A two-helix minibinder against a Chryseobacterium DUF3108 protein

We start with a binder of 63 residues, whose two helices lie across the strands and loops of a DUF3108 domain-containing protein from Chryseobacterium.

The target sequence: MKIYLAFLLTIFSQVVFAQINDGNIRLKTLQKSNIGKNYVYGKWNGKGGMETHLTYLGNVKTKKGKTYKIMTSVWLWGLSRRATNKILIFNNLNQYIGEYSVTMISDLPKKLKNGILIFENKNNDCDQKVSSKINFKNGIPKEFFRECKKGSGGIYEFYSF

The starting binder: MTEAERRAAIREKWAELDALQDLYKVYGPAYNQDPGNEVLERIVETLDAEQERIQGEIRELNQ

On the binder's first helix, R7 and R11 form salt bridges with target E143 and E157, Y24 rests against target M50, W77 and G78, and Y31 and N32 meet the target loop around K47. On the second helix, D48, Q51, E52 and Q55 follow the target from W77 to A83. Nothing here is measured: every structure and every effect on binding comes from a prediction model.

We begin with Y24D/G28P/A30S/D48P, and what it does to predicted binding is weaken it severely. The model cannot place this binder with any confidence. Binder Y24 loses its ring and D48 the side chain that hydrogen-bonded to the backbone of target L79 and S80, while each helix receives a proline. Any of these could be responsible.

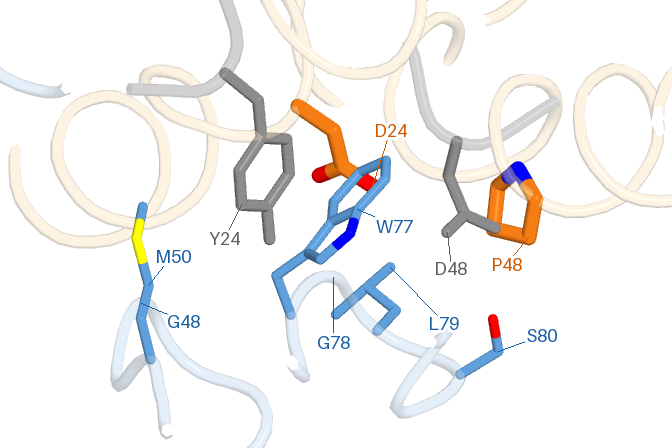
Binder substitutions Y24D and D48P near target M50, W77, L79 and S80, with old side chains gray, new ones orange and target residues blue. The close-ups each come from a single predicted structure, whose polar contacts are dashed; the description keeps to bonds found in a majority of the models.

The complex between the target and the Y31D/N32Q variant is predicted to hold far less tightly than the starting one. Again there is no reliable pose. Binder Y31 lay against target K47, and N32 hydrogen-bonded to target N45 and the K47 backbone, so the grip on this loop may depend on one or both.

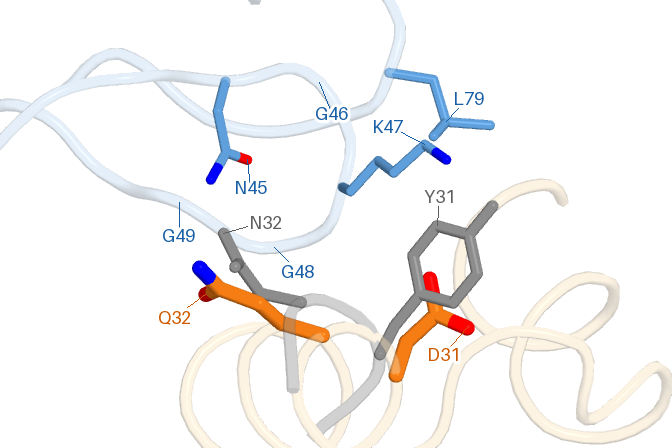
Binder Y31D and N32Q beside the target loop from N45 to G49, and target L79.

Computed affinity following Y24N/Q51V turns out lower. The small asparagine keeps target W77 but no longer reaches G48, M50 or G78, whereas the valine retains the glutamine's neighbors, target W77 and R82. Binder D48 also lets go of target L79. The missing ring is the likelier cause, and we stay with the starting design.

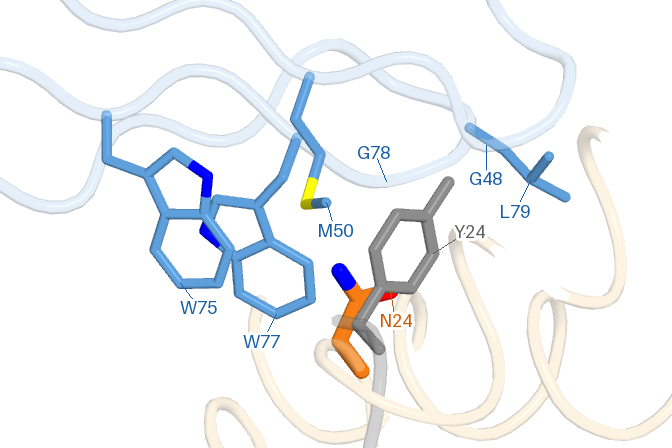
Binder Y24N among target G48, M50, W75, W77 and G78.

Y31W/N62Q strengthens predicted binding. The tryptophan keeps target K47 and extends to L79, which binder V44 now leaves. The glutamine preserves a hydrogen bond to the backbone of target I155 but loses G154. A broader ring bridging two target loops is a plausible explanation, though the substitutions are not separated. We carry both forward.

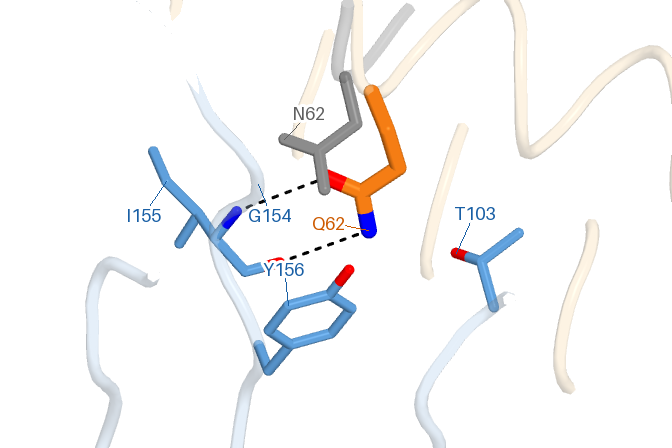
Binder N62Q near target T103, G154, I155 and Y156.

With A4E/Q51M, the modelled complex binds far more tightly than the best design so far. Binder position 4 has no lasting contact with the target either way. At 51, glutamine touched and hydrogen-bonded to target W77, while methionine lies against both W75 and W77. A flexible, nonpolar chain suits aromatic faces, so it probably contributes more. Both substitutions stay.

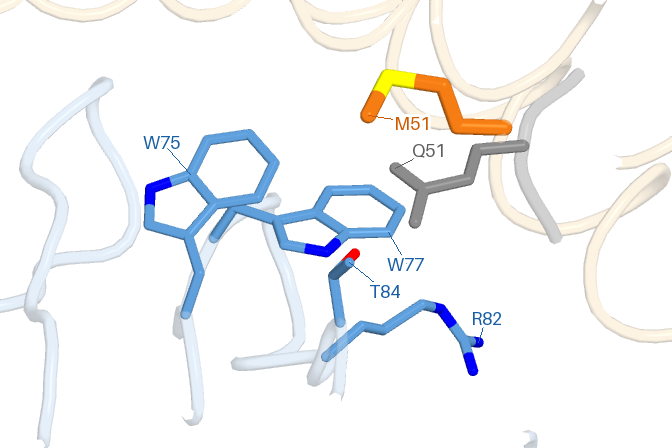
Binder Q51M with target W75, W77, R82 and T84.

Predicted affinity after R7I/Y24I comes out much lower. Binder I7 still touches target I155 but cannot form the salt bridge with E143. Binder I24 keeps the target tryptophans while giving up M50 and the tyrosine's hydrogen bond to the G78 backbone. Nonpolar bulk alone seems a poor replacement at one or both sites.

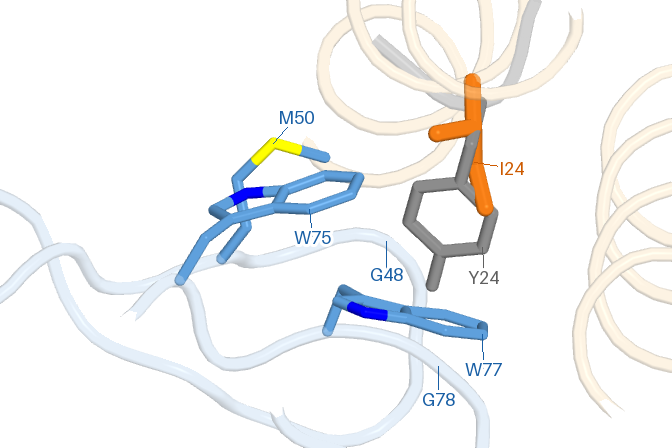
Binder Y24I beside target M50, W75, W77 and G78.

What K25R/E45H/I58T/R59E does to expected binding is leave it roughly as is. Binder R25 gains a salt bridge with target D22 but loses M50, and H45 settles against target L79. Binder T58 has no steady partner, and E59 keeps target T103 without M104. Gains and losses may cancel, and nothing is carried forward.

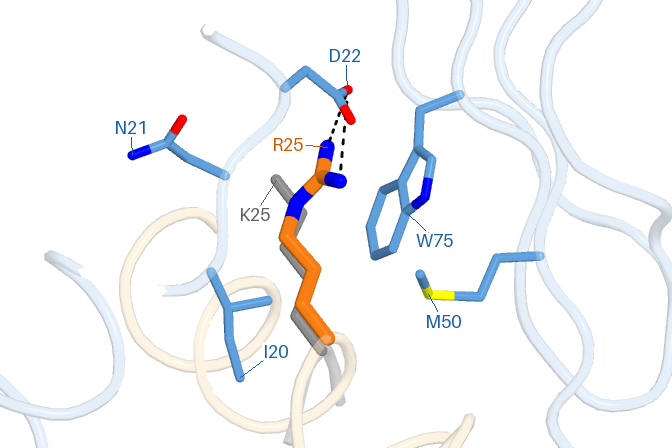
Binder K25R near target I20, D22, M50 and W75.

The D22P/D48N variant is predicted to bind about as tightly as the best design so far. Binder position 22 touches target I20 as either residue. Binder N48 reproduces the aspartate's contacts, including the hydrogen bond to the backbone of target L79, which suggests that this job needs no charge. This variant is also set aside.

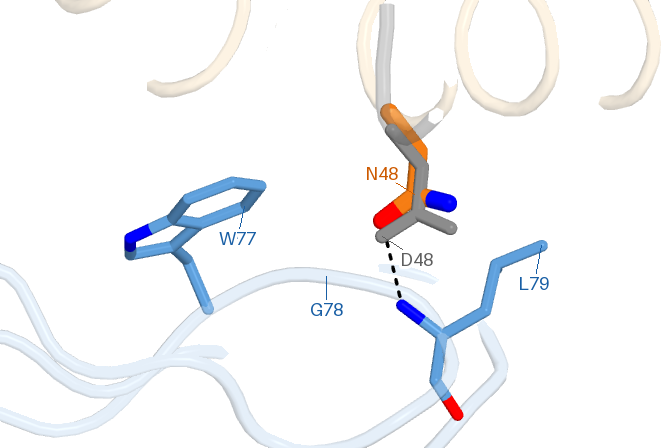
Binder D48N with target W77, G78 and L79.

Following Y24Q/D48N, computed affinity is far lower. Binder Q24 holds only target W75, and N48 moves from target G78 and L79 to W77. Since we just saw D48N tolerated, the evidence points to the loss of Y24, whose ring may help seat its neighbors too.

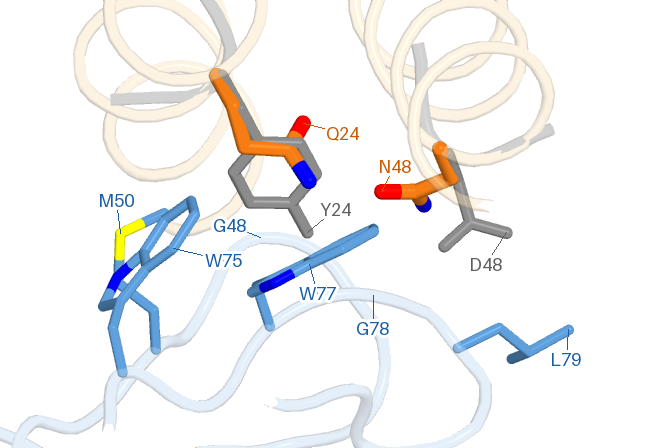
Binder Y24Q and D48N near target M50, W75, W77, G78 and L79.

K25R/G28A leaves predicted binding essentially unchanged. The arginine again trades target M50 for a salt bridge with target D22, and it hydrogen-bonds to the backbone of target I20. The alanine's methyl group meets target G48, which the glycine only grazed. New contacts need not bring a gain, and we keep neither substitution.

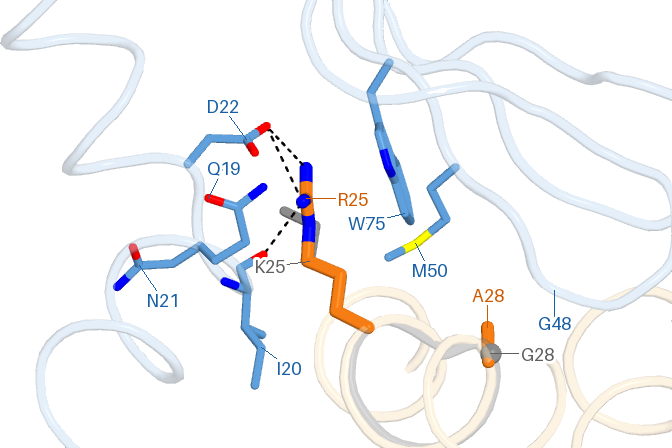
Binder K25R and G28A with target I20, D22, G48, M50 and W75.

The complex with R7W/N32G/M51E/E52P is modelled as less tight than that of the best design so far. Binder W7 spreads over target E143 and I155 to E157, but without a salt bridge. Binder G32 drops the hydrogen bonds to target N45 and K47. Binder E51 leaves target W75 and pairs with R82, a pairing that P52 gives up. With so much altered, we cannot assign the loss.

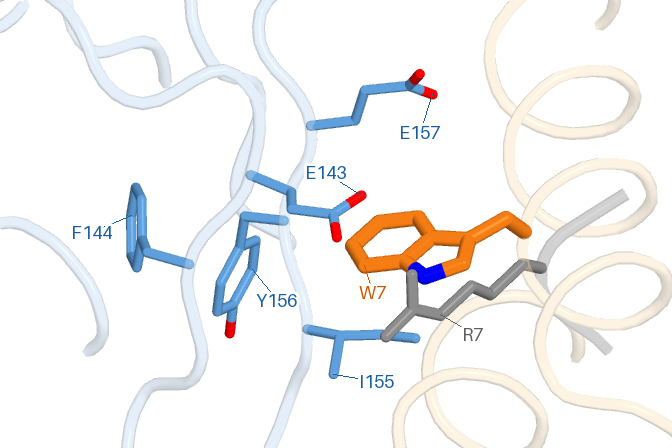
Binder R7W beside target E143, I155, Y156 and E157.

Affinity with R7Q/G28F is predicted to be much lower. Binder Q7 loses the salt bridge to target E143 and scarcely reaches I155. The phenylalanine presses on target G48 and G49, while binder W31 loses target K47 and L79, and N32 its bond to target N45. Perhaps a ring props the loop away where alanine could fit.

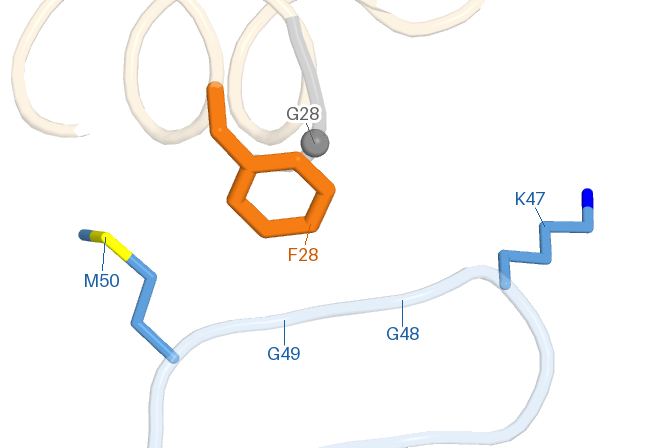
Binder G28F against target K47, G48, G49 and M50.

The predicted effect of Y24F/Q55L is to weaken binding. Phenylalanine keeps the tyrosine's neighbors but cannot hydrogen-bond to the backbone of target G78. Leucine likewise keeps target W77 but loses the glutamine's bond to the A83 backbone. Both preserve packing while removing a polar group, so one or both of those bonds probably matter.

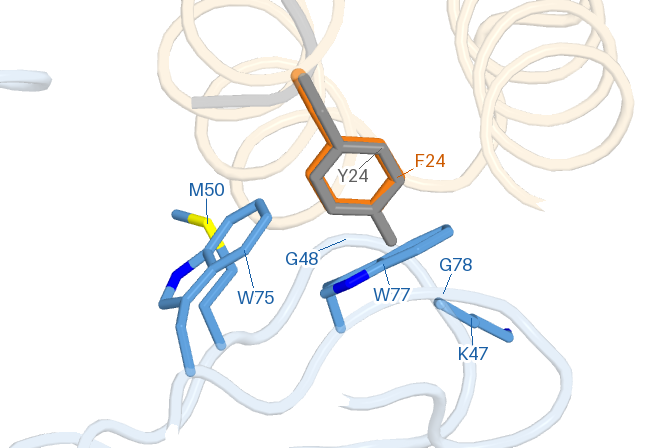
Binder Y24F among target G48, M50, W75, W77 and G78.

The R7E/R11L variant is expected to bind far less tightly than the best design so far. The salt bridges to target E143 and E157 both disappear. Binder L11 rests on target Y159 instead, and E7 puts a negative charge near target E157. This acidic patch appears to favor positive partners.

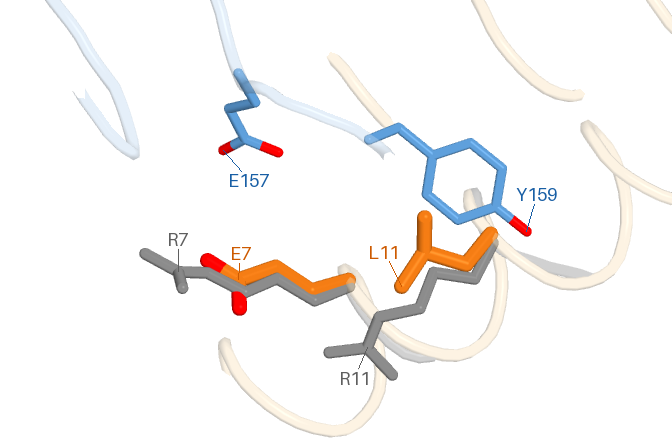
Binder R7E and R11L near target E157 and Y159, with the old binder laid onto the new pose.

Modelled affinity following G28L/E52D turns out far lower. Binder D52 keeps the salt bridge to target R82. Binder L28 pushes against target G48 and M50, and nearby, binder Y24 loses target G78, K25 loses target M50, and W31 loses target L79. As with phenylalanine, crowding at 28 is the natural suspect.

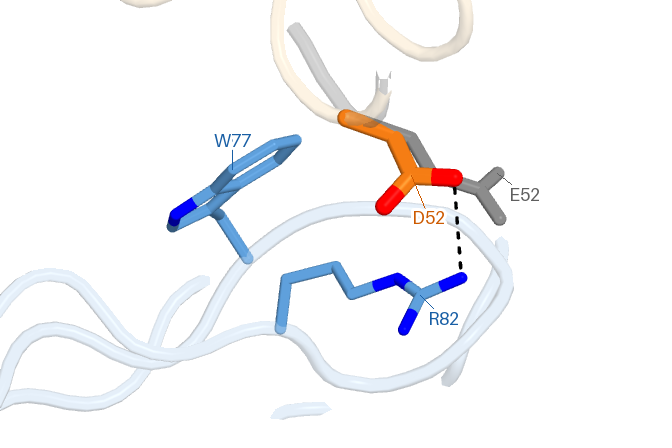
Binder E52D with target W77 and R82.

What Q21S/D48N/G56A/Q62E does to predicted binding is strengthen it. Binder S21 keeps target W75 but releases T84, which binder W14 now touches. N48 holds the same contacts as before, and A56 has no steady ones, though alanine generally stabilizes a helix better than glycine. Binder E62 hydrogen-bonds to target T103 instead of the I155 backbone. Elsewhere, binder R7 adds a salt bridge to target E157, while E52 loses its own to target R82. The contacts do not single out a cause, and we keep all four.

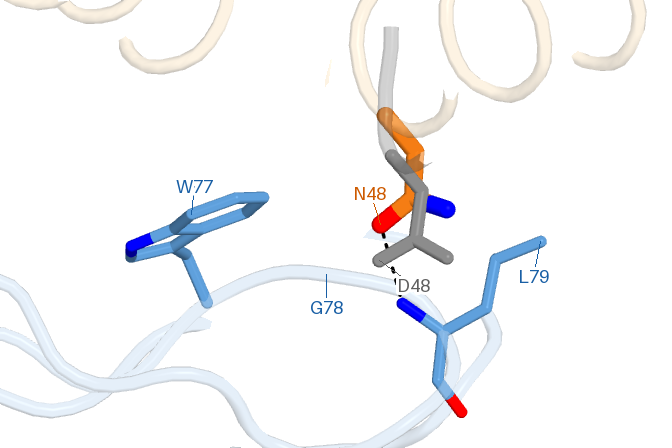
Binder D48N beside target W77, G78 and L79.

That variant is the best overall, with a confidently modelled interface and far stronger predicted binding than the start. It carries A4E/Q21S/Y31W/D48N/Q51M/G56A/N62E.

The final binder: MTEEERRAAIREKWAELDALSDLYKVYGPAWNQDPGNEVLERIVETLNAEMERIQAEIRELEQ

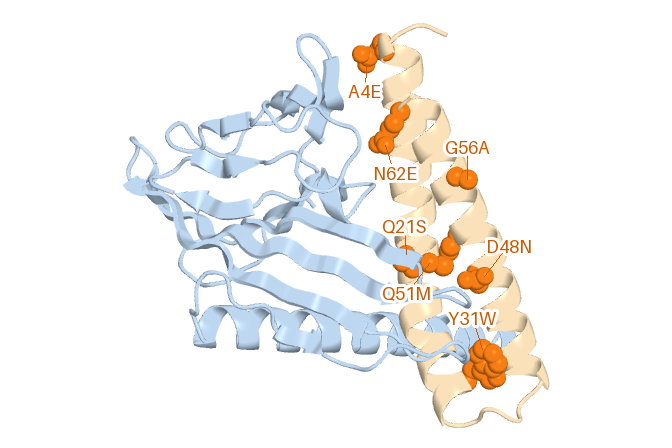
The whole final complex, with the target pale blue, the binder pale orange and the side chains that differ from the start as orange spheres.

So what does this target want? Our substitutions always come in groups, so the lessons are inferences. At the center, the predictions favor covering target W75 and W77 with a tyrosine at binder position 24, whose hydroxyl can reach the target G78 backbone, and a methionine at 51. They favor glutamine at 55 and aspartate or asparagine at 48, each able to hydrogen-bond to the target's backbone. For the target loop around K47, they favor tryptophan at binder position 31 and asparagine at 32, and for target E143 and E157, arginines at 7 and 11. Binder position 25 appears to accept lysine or arginine.

What the predictions suggest avoiding is anything bigger than alanine at binder position 28, negative charge facing the target's acidic patch, and replacement of binder R7 or Y24, since every variant that replaces either is predicted to bind more weakly.